# Redesigning one helix against a bacterial monooxygenase

Our target was an antibiotic biosynthesis monooxygenase from *Tritonibacter litoralis*, possibly one domain of it. Every structure and binding effect here was computed, not measured, and would need experiments to confirm it.

The target sequence: MELKTTKDILLMTKTHIVAVTFKPKSEHLTAFAEAMQSVKSELPLVDGCTGVRVMTHHDDPAVFMLIEDWESADKHATHINNLVASGAWAGLENMLAEQPTSVILAHL

The starting binder, 80 residues long: MSKKKELTPEQKARFEKVLAKITEEIDKLEAEGLSDKKAYRQLRLQRLKLKLNMAGESDNPEKILARMEKWIEEYKKASQ

In its predicted pose, the binder's second helix did most of the work. At one end, Arg41 lay against target Leu45, while Arg44 and Arg47 formed salt bridges with target Glu42. Leu48 came next, against Ser38, Val39 and Glu42. Further along, Lys49 touched Asn82, Ser86 and Ala88, Leu52 met Ala88, and Ala55 met Met95. Asn53 on helix 2 and Arg67 on helix 3 used their side chains to hydrogen-bond the target's backbone around Ala85 and Ser86. Gly56, in the loop after helix 2, offered a backbone hydrogen bond to Asn94.

Each variant below was built on the best design so far, beginning with this one.

## Arg44Ile + Arg47Ala + Leu52Val

Judged against the starting design, Arg44Ile + Arg47Ala + Leu52Val was predicted to confer greatly diminished binding. The start was kept. Both arginines had paired with target Glu42, and Leu52 had rested on Ala88. No reliable pose emerged for the variant, so its new contacts can't be read. Losing two positive charges opposite Glu42 probably hurt, though the three swaps came together.

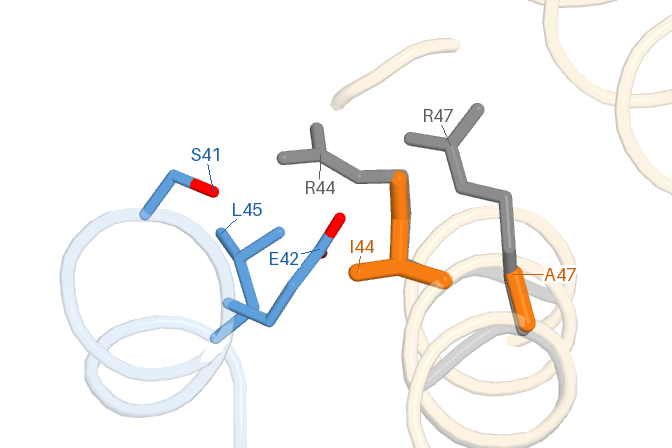
Arg44Ile and Arg47Ala laid onto the earlier pose, near target Ser41, Glu42 and Leu45, with old side chains gray, new ones orange and target residues blue. These views use one predicted model apiece and draw its polar contacts as dashes; the discussion ignores those that don't recur across predictions.

## Arg47Glu + Lys49Arg + Glu57Gln

Once Arg47Glu + Lys49Arg + Glu57Gln was in the sequence, predicted affinity was far lower, and the start stayed in place. Arg47 had bridged to target Glu42; Lys49 had touched Asn82, Ser86 and Ala88; loop residue Glu57 had only brushed Asn94. Again the model gave no dependable pose. A likely contributor was Glu47, which set a negative charge near the target's own negative Glu42.

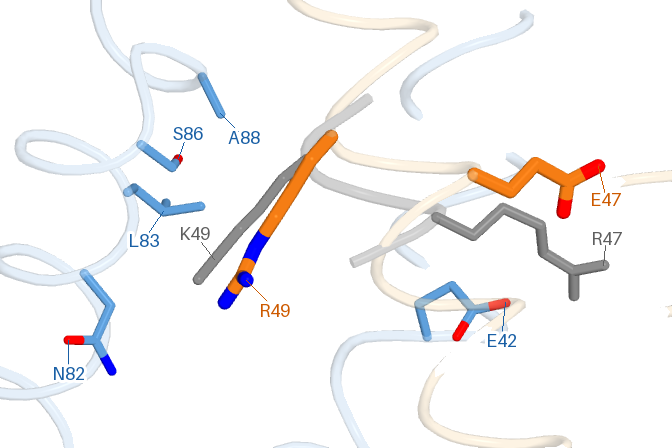
Arg47Glu and Lys49Arg, with target Glu42, Asn82, Leu83, Ser86 and Ala88.

## Lys49Arg + Leu52Thr + Ala55Ser

Owing to Lys49Arg + Leu52Thr + Ala55Ser, the complex was predicted to weaken severely, so the start remained our reference. These positions follow one another along helix 2: Lys49 near Asn82, Ser86 and Ala88, Leu52 on Ala88, Ala55 on Met95. The variant's pose was too uncertain to interpret. Threonine and serine may have been too polar beside Ala88 and Met95, but no single swap was isolated.

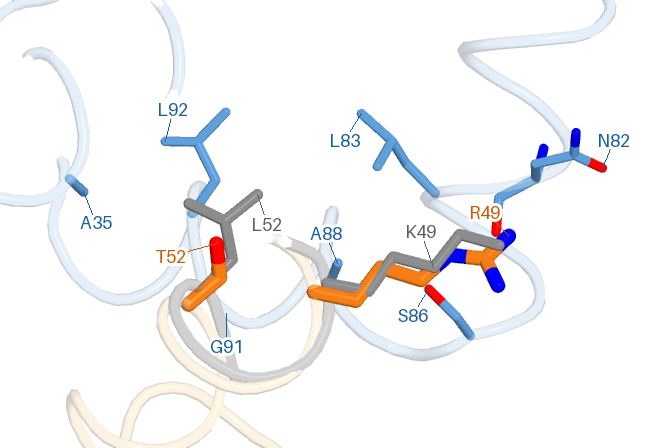
Lys49Arg and Leu52Thr laid onto the earlier pose, among target residues including Asn82, Ser86, Ala88 and Leu92.

## Arg41Met + Arg44Lys

For this binder, Arg41Met + Arg44Lys was predicted to hinder binding badly, and we carried neither swap forward. Arg41 had rested on target Leu45. Arg44 had touched Leu45 and Glu42 and held a salt bridge with the latter. Lysine keeps the positive charge, so charge alone doesn't account for the drop. With no trustworthy pose, the contacts leave it unexplained.

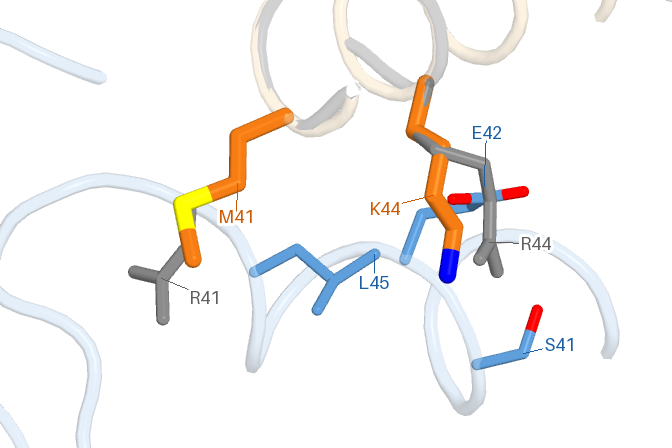
Arg41Met and Arg44Lys laid onto the earlier pose, facing target Ser41, Glu42 and Leu45.

## Leu52Ile + Asn53Met + Ala55Ile

We scored the Leu52Ile + Asn53Met + Ala55Ile variant, and the predicted verdict was strongly detrimental. The start held its place. Leu52 had sat on target Ala88 and Ala55 on Met95, while Asn53's side chain had hydrogen-bonded the backbone of Ser86. The new pose couldn't be trusted. Methionine can't replace asparagine's hydrogen bond, which may be part of the story; the other two swaps remain possible culprits.

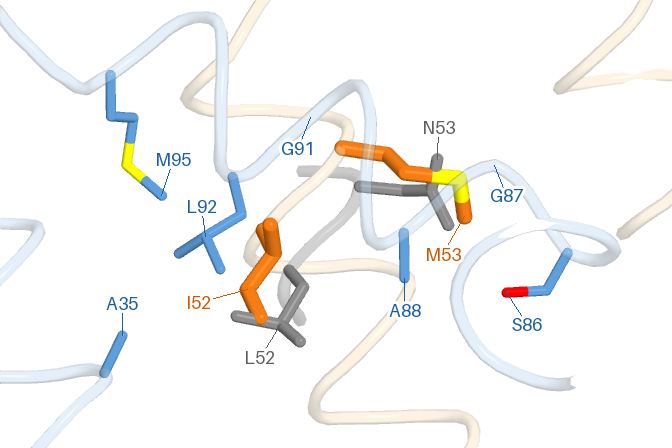
Leu52Ile and Asn53Met, with target residues including Ser86, Ala88, Leu92 and Met95.

## Leu45Val + Leu48Met

The binder bearing Leu45Val + Leu48Met was predicted to engage the target far more tightly than the starting design did. It became the best design so far. Leu45 had only grazed target Val46 and His79; Val45 settled against Leu45 and Val46. At position 48, contact with Ser38 gave way to contact with Leu43, Val39 and Glu42 stayed in touch, and Met48's backbone gained a hydrogen bond to Glu42. Lys49, meanwhile, lost its contacts with Asn82 and Ser86. Perhaps these nonpolar side chains suited the greasy surface better in shape, though we can't divide the credit.

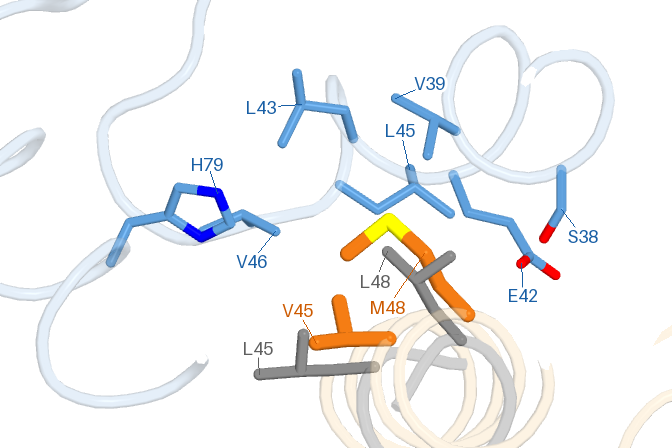
Leu45Val and Leu48Met, with target residues including Val39, Glu42, Leu43, Leu45 and Val46.

## Lys5Met + Tyr40Asn + Arg44Asp

Judged against this new best, Lys5Met + Tyr40Asn + Arg44Asp was predicted to confer much poorer binding, and it was set aside. Lys5 had no steady target contact, and Tyr40 made only a light one with Leu45. Arg44 had both touched and bridged Glu42. No firm pose came back. Aspartate there would probably repel Glu42, making it a plausible, though unisolated, source of trouble.

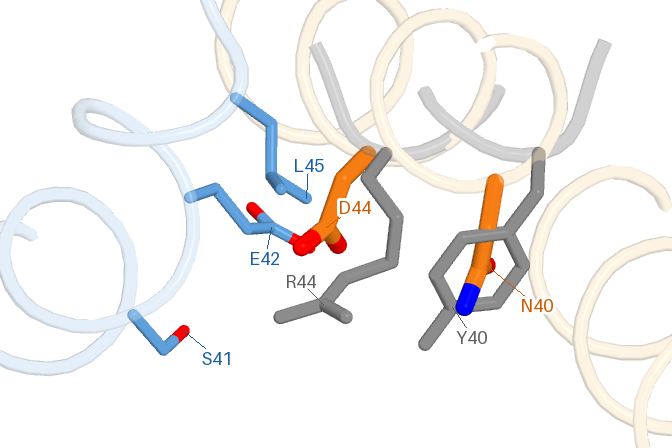
Tyr40Asn and Arg44Asp laid onto the earlier pose, near target Ser41, Glu42 and Leu45.

## Met1Leu + Arg41Gln + Arg67Glu

Once Met1Leu + Arg41Gln + Arg67Glu was in the sequence, predicted affinity was lower, plainly but not drastically. The best design so far stood. This time the pose was readable. Residue 1 touched nothing steadily before or after. Gln41 still lay against target Leu45 but lost Arg41's hydrogen bond to that residue's backbone. On helix 3, Glu67 lost Arg67's hydrogen bonds to the backbone of Ala85 and Ser86. Those lost polar links likely mattered, in proportions we can't assign.

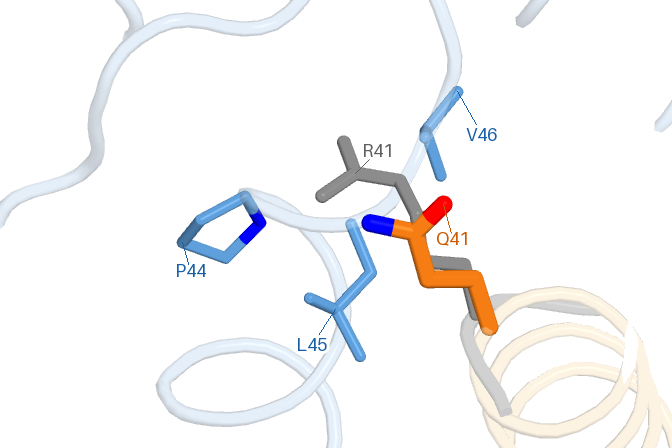
Arg41Gln, with target Pro44, Leu45 and Val46.

## Arg44Leu + Val45Leu

Owing to Arg44Leu + Val45Leu, the complex was predicted to weaken severely, and the best design so far kept Arg44 and Val45. Arg44 had paired with target Glu42, and Val45 had nestled against Leu45 and Val46. The variant yielded no dependable pose. Leucine has no charge to offer Glu42, which probably counted against it; whether the return to leucine at 45 also hurt stays open.

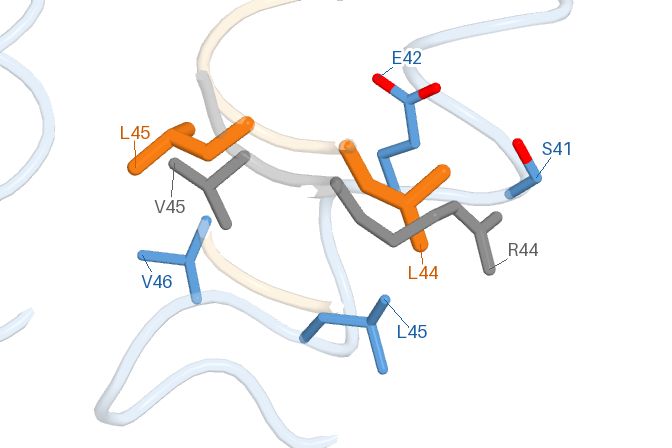
Arg44Leu and Val45Leu, with target Ser41, Glu42, Leu45 and Val46.

## Arg44Gln + Ile64Gln + Arg67Tyr

For this binder, Arg44Gln + Ile64Gln + Arg67Tyr was predicted to hinder binding greatly, and nothing was carried forward. Arg44 had bridged to target Glu42, and Arg67 had hydrogen-bonded the backbone of Ala85 and Ser86. Ile64, also on helix 3, had lightly met Ser86 and Gly87. The pose was unreliable. Glutamine is polar but uncharged, so losing the salt bridge is one reasonable suspect among three swaps.

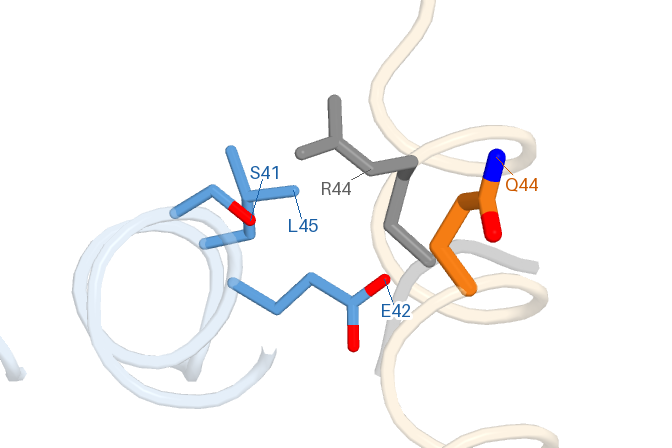
Arg44Gln, with target Ser41, Glu42 and Leu45.

## Leu52Val + Ile64Gln

We scored the Leu52Val + Ile64Gln variant, and the predicted verdict was heavily detrimental, leaving the best design so far unchanged. Leu52 had rested on target Ala88, with Ile64 just reaching Ser86 and Gly87. No pose was clear enough to show what replaced those contacts. Valine is smaller than leucine and may have filled the space near Ala88 less well, but polar Gln64 could equally be to blame.

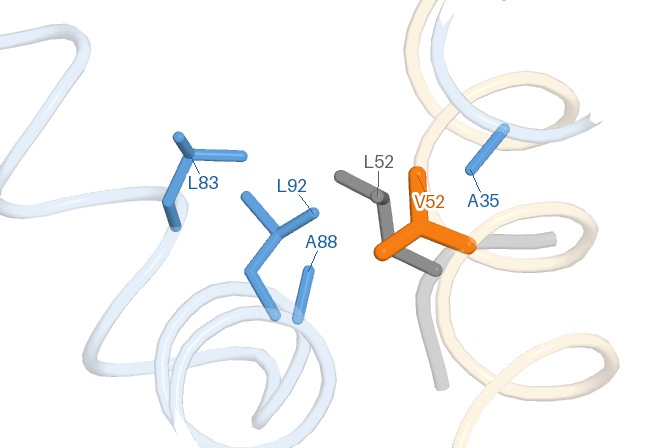
Leu52Val, with target Ala35, Leu83, Ala88 and Leu92.

## Met48Leu + Lys49Ile + Leu52Phe

The binder bearing Met48Leu + Lys49Ile + Leu52Phe was predicted to engage the target far less tightly than the best design so far, which we retained. Met48 had touched target Val39, Glu42 and Leu43; Lys49 had met Leu83 and Ala88; Leu52 had met Ala88. The pose was again unresolved. Phenylalanine's bulk may have been awkward beside Ala88, though three neighboring swaps make that only a guess.

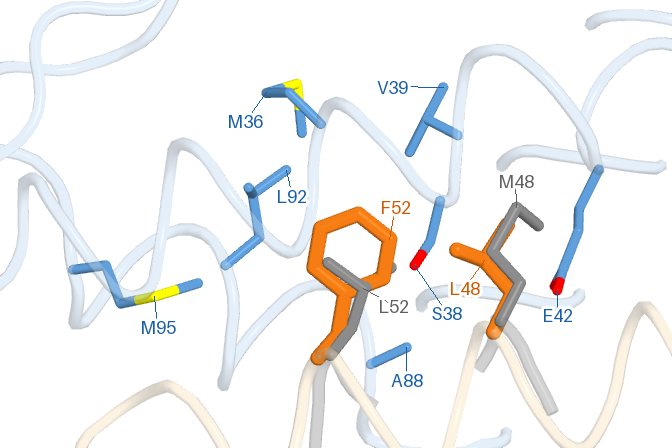
Met48Leu and Leu52Phe, with target residues including Val39, Glu42, Ala88 and Leu92.

## Arg47Asp + Leu52Ile

Judged against the best design so far, Arg47Asp + Leu52Ile was predicted to confer greatly reduced binding, and it went no further. Arg47 had held a salt bridge with target Glu42, and Leu52 had sat on Ala88. The new placement was too uncertain to read. As with glutamate earlier, a negative side chain at 47 probably clashed electrically with Glu42; this variant doesn't tell us what isoleucine did alone.

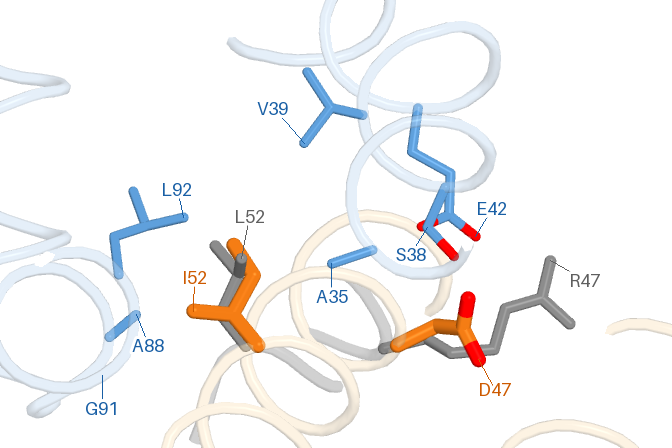
Arg47Asp and Leu52Ile, with target residues including Val39, Glu42, Ala88 and Leu92.

## Met48His + Lys51His

Once Met48His + Lys51His was in the sequence, predicted affinity was far lower, and the best design so far survived. Met48 had touched target Val39, Glu42 and Leu43, while Lys51 had made slight contact with Ser38. The variant had no pose we could rely on. Histidine is more polar than methionine, so it may have suited Val39 and Leu43 poorly, but the two swaps weren't separated.

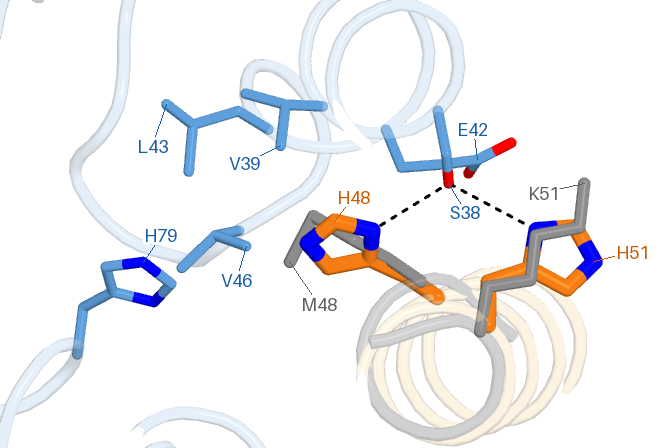
Met48His and Lys51His, with target residues including Ser38, Val39, Glu42 and Leu43.

## Leu52Ile + Ala55Val

Owing to Leu52Ile + Ala55Val, the complex was predicted to strengthen, a plain gain, and this became the best design so far. Ile52 kept target Ala88 and added Leu92. Val55 left Met95 and met Ala31, Glu34 and Ala35 instead. Asn53's side chain gained a hydrogen bond to Ala88's backbone, whereas the backbone bonds from Met48 to Glu42 and from Gly56 to Asn94 disappeared. Valine's larger nonpolar side chain probably helped cover the alanines, though the pair was tested together.

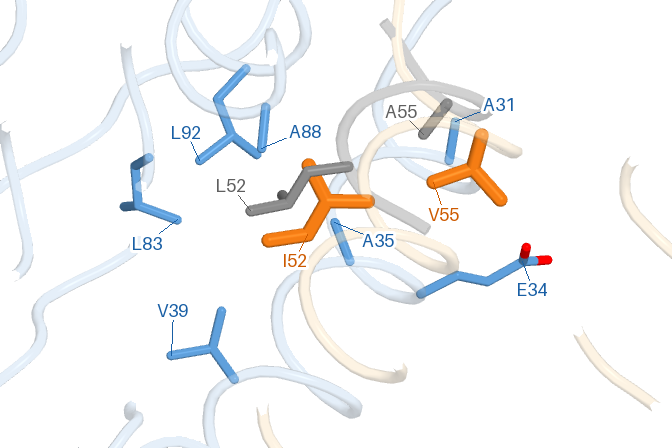
Leu52Ile and Ala55Val, with target residues including Ala31, Glu34, Ala35, Ala88 and Leu92.

## Arg47Tyr + Val55Arg + Asp59Glu

For this binder, Arg47Tyr + Val55Arg + Asp59Glu was predicted to hinder binding severely, so all three were dropped. The binder shifted to a different pose. Tyr47 touched target Thr30 in place of Arg47's salt bridge with Glu42. Arg55 bridged to Glu34 but gave up Val55's contacts with Ala31 and Ala35. In the loop, Glu59 lost Asp59's hydrogen bond to Asn94. One new salt bridge evidently didn't offset the rest in the prediction.

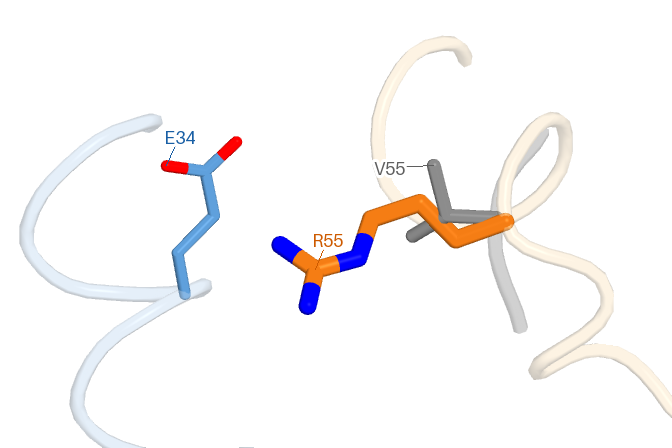
Val55Arg near target Glu34, with the old binder laid onto the new pose.

## Lys17Glu + Lys49Gln + Met54Gln

We scored the Lys17Glu + Lys49Gln + Met54Gln variant, and the predicted verdict was beneficial, a plain improvement that made it the best design so far. Positions 17, on helix 1, and 54, on helix 2, had no steady target contact before or after. Gln49 kept Lys49's touch on target Ser86 but lost Asn82. The contacts don't explain the gain, and no swap can claim it.

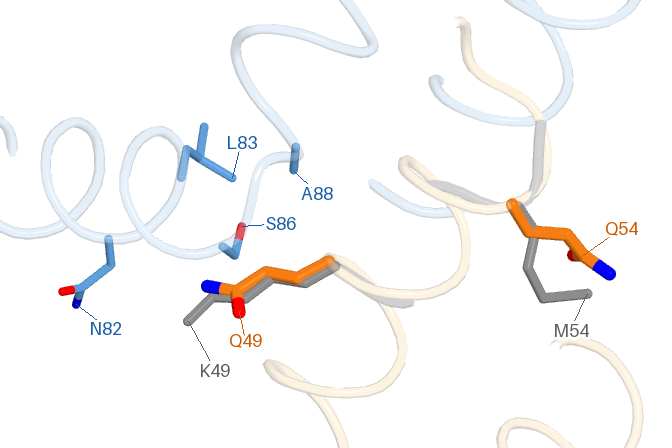
Lys49Gln and Met54Gln, with target Asn82, Leu83, Ser86 and Ala88.

## Met48Tyr + Val55Ile

The binder bearing Met48Tyr + Val55Ile was predicted to engage the target far less tightly than the best design so far, which was therefore kept. Tyr48 held target Val39 and Glu42 but traded Leu43 for Ser38. Ile55 touched the same Ala31, Glu34 and Ala35 as Val55. Nearby, Tyr40 lost Leu45, and Arg44 lost its hydrogen bond to Ser41's backbone and its close contact with Glu42. Tyrosine's bulk may have disturbed these neighbors.

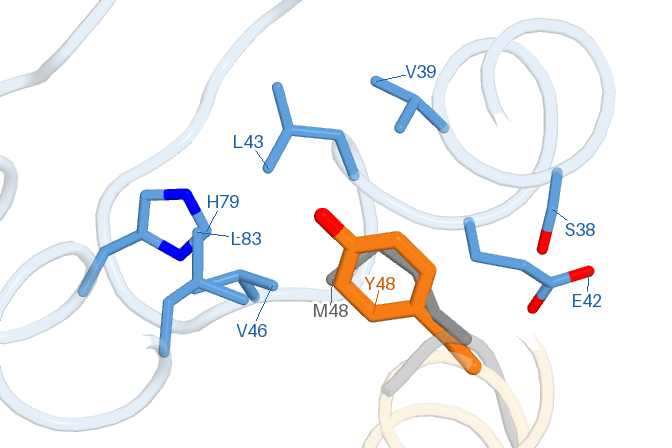
Met48Tyr, with target residues including Ser38, Val39, Glu42 and Leu43.

## Where the design ended up

The overall best was the variant with Lys17Glu + Lys49Gln + Met54Gln, added to Leu45Val + Leu48Met and Leu52Ile + Ala55Val. It was predicted to bind far better than the start, with a confident interface.

The final sequence: MSKKKELTPEQKARFEEVLAKITEEIDKLEAEGLSDKKAYRQLRVQRMQLKINQVGESDNPEKILARMEKWIEEYKKASQ

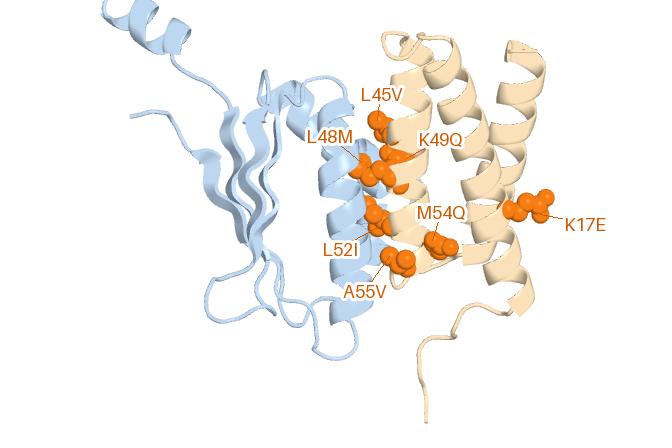
The whole final complex, target pale blue and binder pale orange, with the side chains that differ from the start as orange spheres.

## What this target wants from a binder

The predictions favor a helix that is positive at one end and nonpolar along its middle. Opposite target Glu42, arginine at 44 and 47 looked best: every replacement came with a large predicted loss, including lysine at 44, though always alongside other swaps. Negative residues there are the clearest thing to avoid.

Against Val39, Leu43, Leu45 and Val46, the favored pair was valine at 45 and methionine at 48. Leucine, histidine and tyrosine at 48 all appeared in losing variants.

Near Ala88 and Leu92, isoleucine at 52 worked alongside valine at 55, but failed in other company, so its benefit depends on context or partners. Valine at 55 covered Ala31 and Ala35; arginine there came with a shifted pose and a heavy loss.

Around Ser86, the predictions favor keeping side chains that can hydrogen-bond the target's backbone: asparagine at 53 and arginine at 67. Glutamine at 49 was accepted, for reasons the contacts leave open. Aspartate at 59, reaching Asn94, also seems worth keeping. Since no swap was ever tested alone, these are leads for single-swap tests, not settled rules.